# Nanobody design against a Sphingomonas phage tail tube protein

Target, a phage tail tube protein from Sphingomonas: MPVLRGENVRVEIGDGMTPTEGFDPIGGEVEVQWGDSSREFDTASKDDGDFDLVEFSGRTIRFNMSGKVKLPDPGYERLIDVRNSPTKNATLRIVKGTTVAYQGECGWGSNDTNHANRQASTWSSVAAPSKVPTINDLAAFAS

Starting nanobody, numbered sequentially along the chain: QVQLQESGGGLVQAGGSLRLSCAASGNTYGIYRIGWYRQAPGKEREFVAAIRSSGSTYYADSVKGRFTISRDNAKNTVYLQMNSLKPEDTAVYYCASSSNDYWGQGTQVTVSS

The two are predicted to dock like this:
């Protein structure tokens, strides 16, 4: 599975502020793995303007992410808040250096830390697109 | 389980000043990202000002230069300083968390001419 890691890789989470959304880095040293989603319908065709349906265009990617918490960590605190929200939805942004590799609304899976424990030292989460991403350049980073 | 409580509203003459407070309880991080909104009778709720986790602030055009949002982490409170108030600033003012998941009960601001 493709992976991004290293000191110039960041996972950022949308801060949910309106009308203008900002982004908070989650922790420090992160690892991001991604692969195809298995939720593809058999009748969906890439030739018929495939994945132009919002749900199909967003479903080809699943993210497995982990990193360290660096207190104070507004991004980690935001992740906890999103997980506890009704929709579990927030924008995912993956950045390497100055390049945004991915930006799009995602559903965030439960992290493996105690949800009430804001003193955790590490984090992990699964995310899957809930809408068509605004930026998807992950293919340029696959090896 | 974040509870937000606005205070500081009241009646003030045009040109006057008022400071609103948004105090969070139940969660020591409840003020990391707070927005102020207002709603006049018969109108849609509109954005006023916000503060991000970084401390960065942004404002609706109608209040820029007159209103200032700030945060006191020790008191778990966000403030909205409102100067040069105008009758059109009359509304119920609400604070809300990220994604508008938690709202305060509102505080009335009335600006008389």
């Amino acid at each position: 599975m493709p992976v991004l890691r290293g000191e110039n890789v960041r996972v950022e989470i949308g801060d949910g502020m309106t009308p203008t959304e900002g982004f908070d880095p989650i922790g420090g040293e992160v690892e991001v793995q991604w692969g195809d989603s298995s939720r593809e319908f058999d009748t969906a065709s890439k030739d018929d303007g495939d994945f132009d349906l919002v749900e199909f265009s967003g479903r080809t990617i699943r993210f497995n992410m982990s990193g360290k918490v660096k207190l104070p960590d507004p991004g980690y605190e935001r992740l906890i808040d999103v997980r506890n929200s009704p929709t579990k939805n927030a924008t995912l942004r993956i950045v390497k250096g100055t390049t945004v590799a991915y930006q799009g609304e995602c559903g965030w899976g439960s992290n493996d830390t105690n949800h009430a424990n804001r003193q955790a030292s590490t984090w992990s989460s699964v995310a899957a697109p809930s809408k068509v991403p605004t930026i998807n350049d992950l293919a340029a980073f696959a090896s | 389980q974040v509870q937000l409580q606005e205070s500081g509203g009241g009646l003030v003459q045009a040109g006057g000043s008022l400071r609103l407070s948004c105090a969070a309880s139940g969660n020591t991080y409840g003020i990391y990202r707070i927005g102020w909104y207002r709603q006049a009778p018969g109108k849609e709720r509109e954005f006023v000002a916000a503060i991000r986790s970084s401390g960065s602030t942004y404002y609706a055009d109608s209040v820029k230069g007159r209103f200032t949002i700030s945060r006191d982490n020790a008191k778990n409170t966000v403030y909205l300083q409102m100067n040069s108030l105008k009758p059109e600033d009359t509304a119920v003012y609400y604070c809300a968390s990220s994604s508008n998941d938690y709202w305060g009960q509102g505080t009335q601001v009335t600006v008389s001419s």

All structures and outcomes here are computational predictions, with no laboratory measurement behind them.

## Step 1

Problem: The binder's Arg33, in CDR1, forms salt bridges with target Asp24 and Asp81, hydrogen-bonds to the Pro74 backbone and rests against Asp15, Met17 and Arg78. Its Ser53, in CDR2, hydrogen-bonds to Asp24 and touches Pro74. What do R33N and S53A do together?

Solution: The pair greatly underperforms the parent sequence in silico and is dropped. No reliable binding pose emerges, so neither mutation can be singled out.

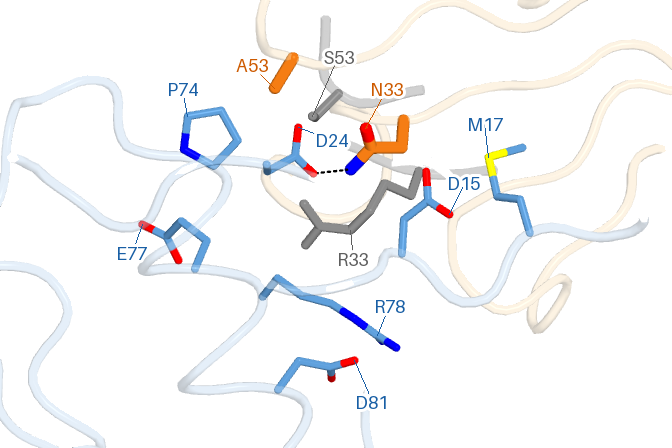
R33N and S53A near target Asp24, Pro74 and Asp81, with old side chains in gray, new ones in orange and target residues in blue. Throughout, dashed lines are the polar contacts of just the one model drawn; the description keeps to bonds found in a majority of the models.

## Step 2

Problem: In the binder's CDR1, Asn27 grazes target Asp81, and Tyr29 lies against Glu77 and Arg118. How does N27D with Y29R fare?

Solution: The combination is computed to be highly unfavorable and is discarded. The binder cannot be placed with confidence. Each new charge could meet a like charge on the target, though their effects are not separated.

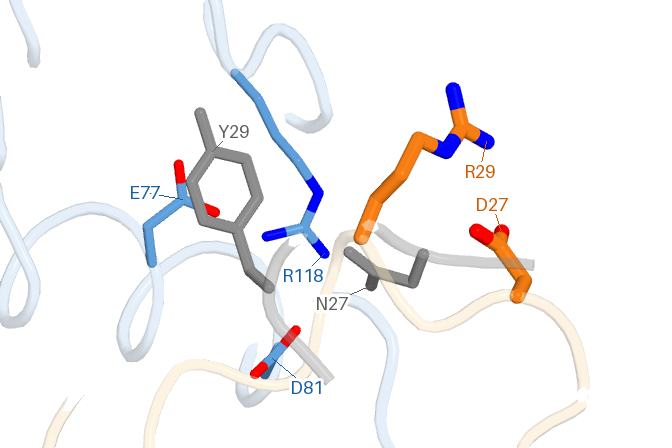
N27D and Y29R with target Glu77, Asp81 and Arg118.

## Step 3

Problem: R33Y puts an aromatic ring in place of the binder arginine that bridges target Asp24 and Asp81. What follows?

Solution: The mutant underperforms by a wide margin in silico, so the parent sequence stays. There is no dependable pose to inspect, but a rigid, bulky ring may fit poorly between the target's Asp15 loop and Arg78 helix.

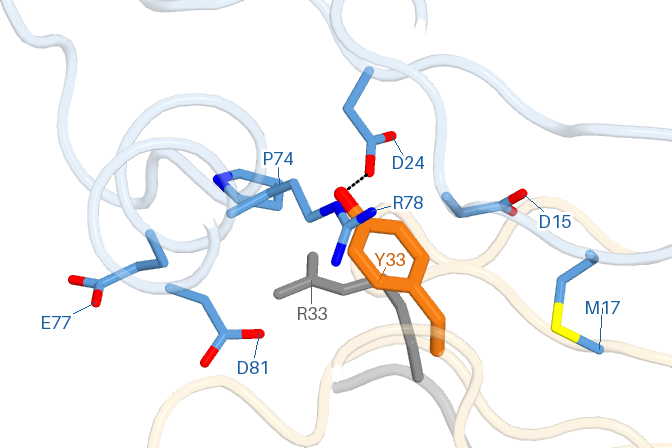
R33Y with target Asp15, Asp24, Arg78 and Asp81.

## Step 4

Problem: R33A cuts the same binder arginine, with its salt bridges to target Asp24 and Asp81, down to a methyl group. What is the effect?

Solution: This mutation is computed to be favorable and enters the parent sequence. Ala33 touches only Asp15, and the pose shifts. Binder Tyr32 gains a hydrogen bond to Asp24 and contacts with Asp15 and Arg78. Binder Tyr29 and Tyr32 both leave Glu77, and framework Tyr37 loses its hydrogen bond to Thr18.

A very small side chain probably lets Tyr32 take over part of the arginine's site. That would fit the tyrosine result, and perhaps the asparagine result, which S53A confounds.

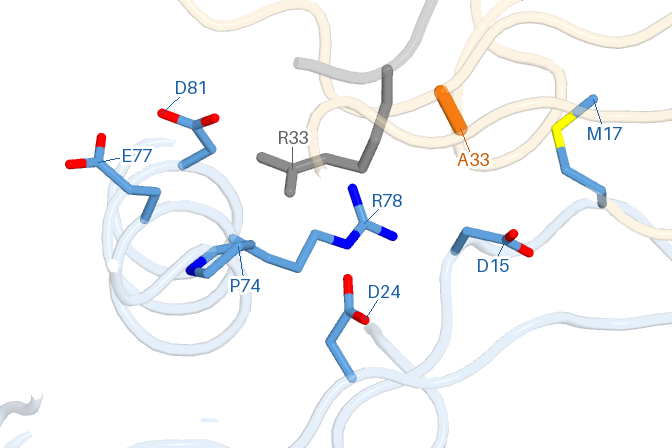
R33A with target Asp15, Met17, Asp24 and Arg78.

## Step 5

Problem: Binder Tyr58, in CDR2, now hydrogen-bonds to target Asp15 and the Gly22 backbone and lies along Thr20 to Gly22. Binder Ser99, in CDR3, hydrogen-bonds to Arg78 and, backbone to backbone, to Asp15. How do Y58R and S99G compare?

Solution: The pair outperforms the parent sequence in silico, and both are carried forward. Arg58 forms a salt bridge with Asp15, hydrogen-bonds to the Met17 and Thr20 backbones and still covers Thr20 to Gly22. Gly99 keeps only the backbone bond.

Elsewhere in the binder, Tyr32 gains Glu77 and Asp81, Ala50 meets Met17, and Ala33 leaves Asp15. Arginine plausibly suits this acidic loop, but the gain belongs to the two mutations jointly.

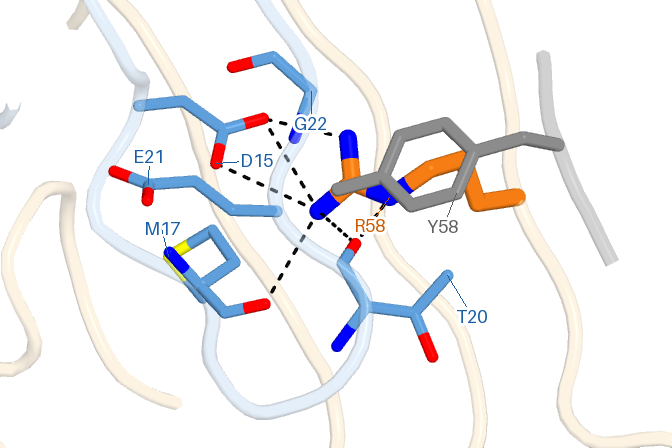
Y58R with target Asp15, Met17, Thr20, Glu21 and Gly22.

## Step 6

Problem: Binder Ser54, in CDR2, sits against Pro74 in the target's helix. What does S54N do?

Solution: Computed to be strongly unfavorable, it is set aside. Asn54 only brushes Asp24 and Pro74, and binder Arg58 loses its packing against Thr20. The larger amide may push CDR2 out of position, though these small changes hardly explain so large a drop.

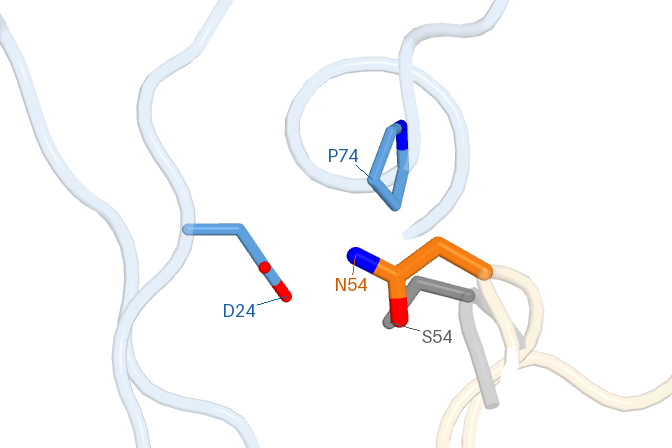
S54N with target Asp24 and Pro74.

## Step 7

Problem: Binder Tyr32 touches target Asp15, Pro74, Glu77, Arg78 and Asp81, and hydrogen-bonds to Asp24. How does Y32R fare among these mostly acidic neighbors?

Solution: It underperforms severely in silico, and Tyr32 is retained. The prediction settles on no trustworthy pose. Nearby acids apparently cannot make up for losing a broad ring, and target Arg78 may repel the added charge.

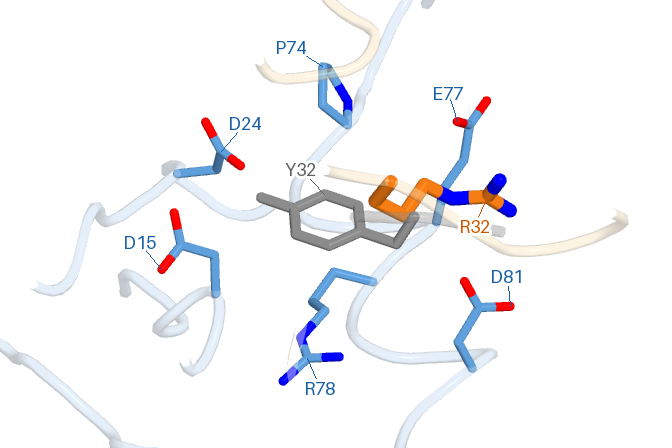
Y32R with target Asp15, Asp24, Glu77, Arg78 and Asp81.

## Step 8

Problem: Binder Gly30, in CDR1, makes no lasting contact with the target. What comes of G30N?

Solution: The mutation is computed to be roughly neutral and is not adopted. Asn30 reaches target Asn84, but this contact, probably at the rim of the interface, seems to add little.

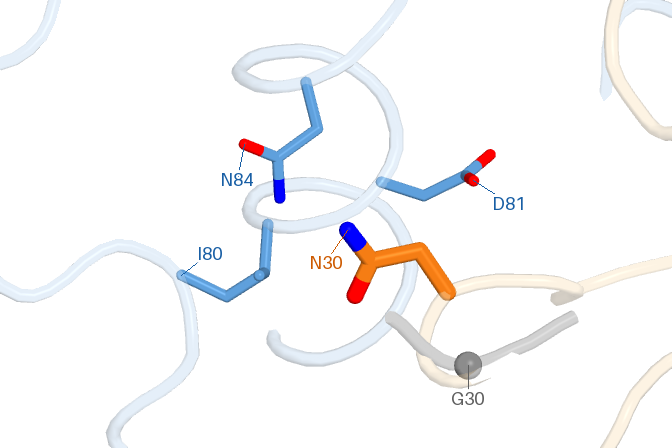
G30N with target Ile80, Asp81 and Asn84.

## Step 9

Problem: Binder Ser98, in CDR3, hydrogen-bonds to target Asp81. What happens with S98Y?

Solution: The result is very unfavorable in the computation, leaving the parent sequence unchanged. No convincing pose is found. The ring is probably too large for the space between CDR3 and the target.

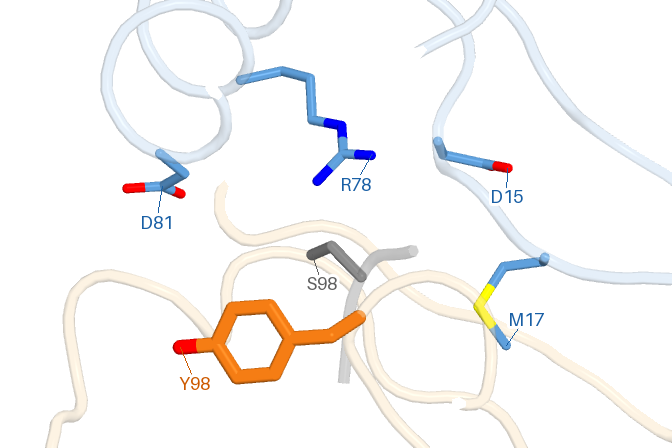
S98Y with target Asp15, Met17, Arg78 and Asp81.

## Step 10

Problem: Binder Arg52, in CDR2, forms salt bridges with target Asp15 and Asp24 and touches Gly22. How does R52Y compare?

Solution: It heavily underperforms the parent sequence in silico and is rejected. Tyr52 touches and hydrogen-bonds to Asp15 alone. Binder Ala50, Ser54 and Arg58 lose contact with Met17, Pro74 and Gly22, respectively. One positive group spanning two aspartates likely anchors CDR2 as a neutral hydroxyl cannot.

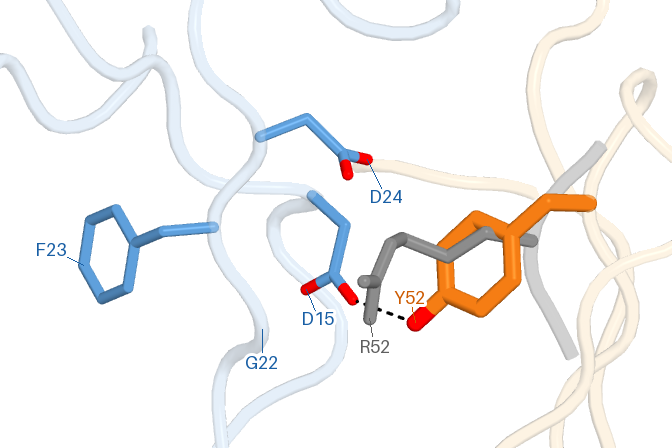
R52Y with target Asp15, Gly22 and Asp24.

## Step 11

Problem: Binder Ser97, in CDR3, makes only glancing contact with target Met17. What does S97E do?

Solution: It is computed to be unfavorable, so serine stays. Glu97 lies close to target Asp81, while binder Tyr32 loses Glu77 and Asp81 and binder Tyr37 loses Met17. Repulsion between the two acids probably loosens the surrounding fit.

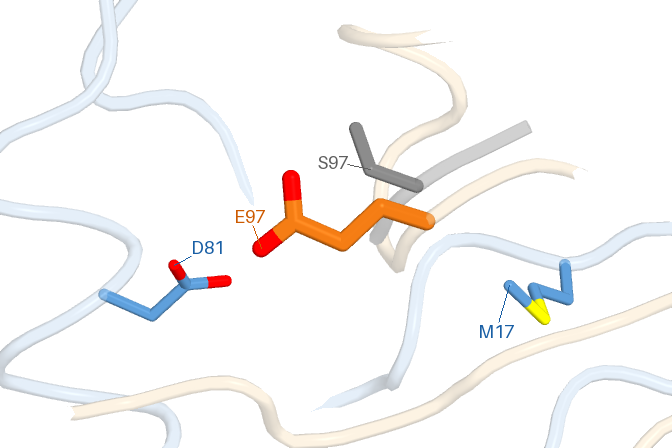
S97E with target Met17 and Asp81.

## Step 12

Problem: Binder Gly35, at the end of CDR1, just reaches target Met17. What follows from G35L?

Solution: In silico the mutant underperforms sharply, and it goes no further. Its placement on the target is uncertain. Although leucine and methionine are both hydrophobic, the added bulk may fill space that Met17 needs or disturb the nanobody's own packing.

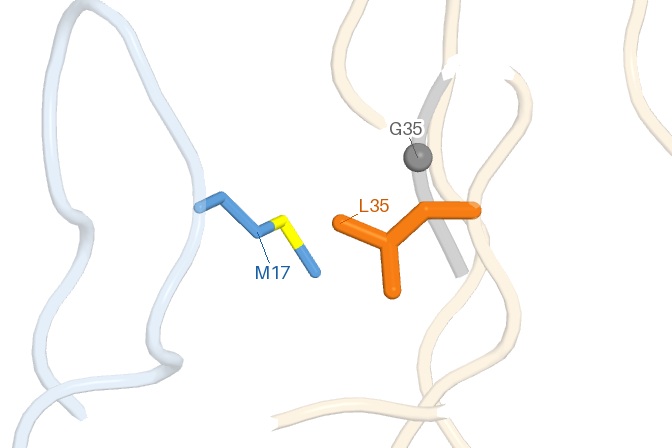
G35L with target Met17.

## Step 13

Problem: Binder Tyr29 lightly touches target Asn84. Binder Tyr32 hydrogen-bonds to Asp24 and contacts Asp15 and the helix from Pro74 to Asp81. How does Y29K with Y32F fare?

Solution: Together they are computed to be highly unfavorable, and neither is kept. Lys29 finds no stable partner, while Phe32 holds the helix but loses Asp15 and Asp24. Binder Ser54 also leaves Pro74, and Arg58 leaves Gly22. The missing hydroxyl at position 32 may matter, but the lysine could be responsible too.

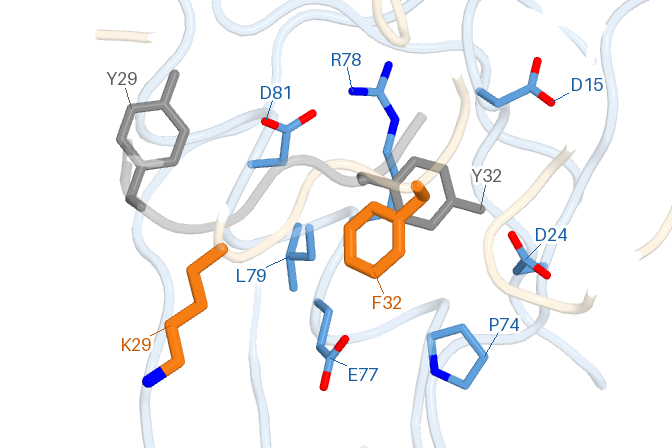
Y29K and Y32F with target Asp15, Asp24, Pro74, Arg78 and Asp81.

## Step 14

Problem: Binder Arg58 forms a salt bridge with target Asp15, hydrogen-bonds to the Met17 and Thr20 backbones and covers Thr20 to Gly22. What is the effect of R58K, which keeps the charge?

Solution: Lysine underperforms arginine in silico and is not retained. Lys58 holds only Thr20, by packing and a backbone hydrogen bond, although binder Tyr29 picks up Ile80. Charge alone seems insufficient, as arginine's flat guanidinium group can engage several partners at once.

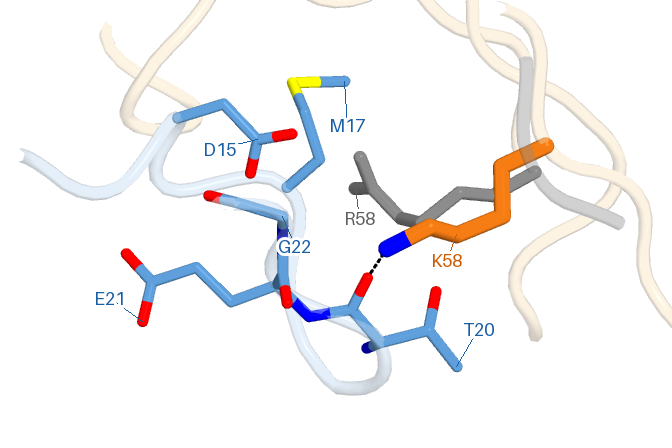
R58K with target Asp15, Met17 and Thr20.

## Step 15

Problem: Binder Gly30 has no persistent target partner, and binder Ala50, in CDR2, rests against target Met17. What do G30D and A50G do?

Solution: The computation finds the pair unfavorable, and the parent sequence stands. Neither new residue makes steady contact, and binder Arg58 loses Gly22. Removing the methyl group beside Met17 is a plausible cause, but the new acid at position 30 cannot be excluded.

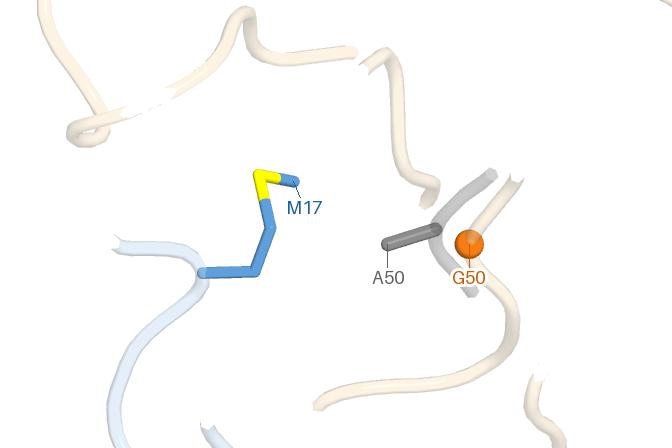
A50G with target Met17.

## Step 16

Problem: R58Q places a neutral amide where the binder's arginine engages target Asp15, Met17 and Thr20 to Gly22. How does it compare?

Solution: Glutamine underperforms by a large margin in silico, so Arg58 remains. Gln58 merely touches Thr20. Binder Tyr32 loses Glu77 and Asp81, and binder Ser98 loses its bond to Asp81. Glutamine has neither arginine's charge nor tyrosine's broad face, which may explain why it holds so little of the loop.

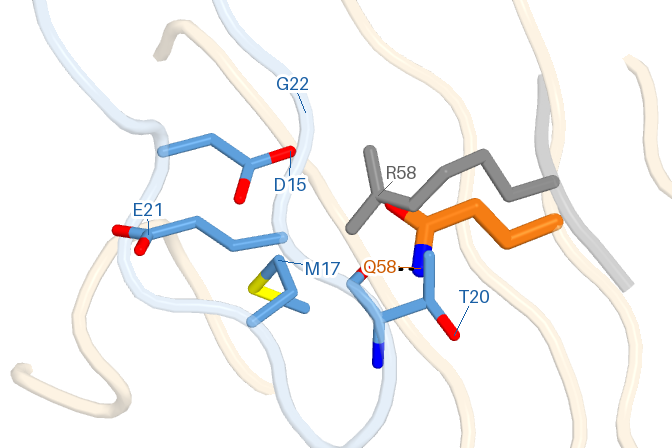
R58Q with target Asp15, Thr20, Glu21 and Gly22.

## Step 17

Problem: S98N replaces the binder serine that hydrogen-bonds to target Asp81 with a slightly larger amide. What is the result?

Solution: The mutant outperforms the parent sequence in silico and takes its place. Asn98 gives up the Asp81 bond and rests against Gly16 as the pose shifts. Binder Tyr29 gains Ser85 and Pro86, while Tyr32 gains Val82 but loses Asp24, Pro74 and Glu77. Asparagine seems compact enough to fit where tyrosine does not, and the benefit may come from reseating CDR1 farther along the helix.

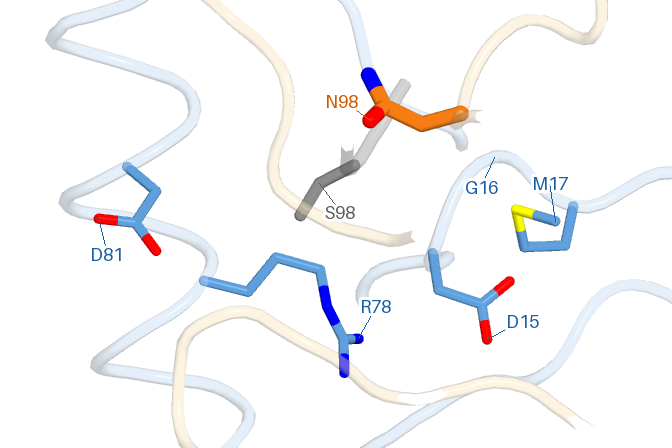
S98N with target Asp15, Gly16, Met17, Arg78 and Asp81.

## What this target wants from a binder

The best design carries R33A, Y58R, S98N and S99G: QVQLQESGGGLVQAGGSLRLSCAASGNTYGIYAIGWYRQAPGKEREFVAAIRSSGSTRYADSVKGRFTISRDNAKNTVYLQMNSLKPEDTAVYYCASNGNDYWGQGTQVTVSS

It greatly outperforms the starting nanobody in silico, and its interface is predicted with confidence.

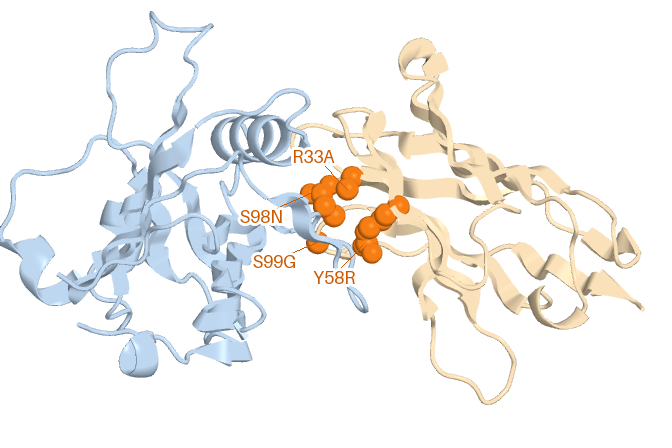
The whole final complex, with the target in pale blue, the binder in pale orange and side chains that differ from the start as orange spheres.

Around the target's Asp15 loop, the predictions favor arginine at binder positions 52 and 58. Arg52 bridges Asp15 and Asp24 despite lying near target Arg78, and Arg58 pairs with Asp15 and the Thr20 backbone. Binder Tyr37, Phe47, Asn98, Gly99 and Asn100 hold the stretch from Gly16 to Thr20 through packing and hydrogen bonds, although Tyr37, Phe47 and Asn100 are never varied.

On the helix side, the predictions favor tyrosine at binder position 32, which covers target Asp15, Arg78, Asp81 and Val82 and hydrogen-bonds to the Asn89 backbone. Binder Tyr29 extends the interface to Asn84, Ser85 and Pro86, while Ser53 bonds to Asp81 and Ser54 touches Pro74 and Glu77.

Between these contacts, compact binder residues are preferred: alanine at 33, glycine at 35, serine at 54 and asparagine at 98. The predictions argue against bulk at those positions, an acid at 97 near target Asp81, arginine at 32, and lysine or glutamine at 58. Charge appears to help only where the side chain also fits, since even a residue with salt bridges, such as the starting Arg33, can be worth replacing.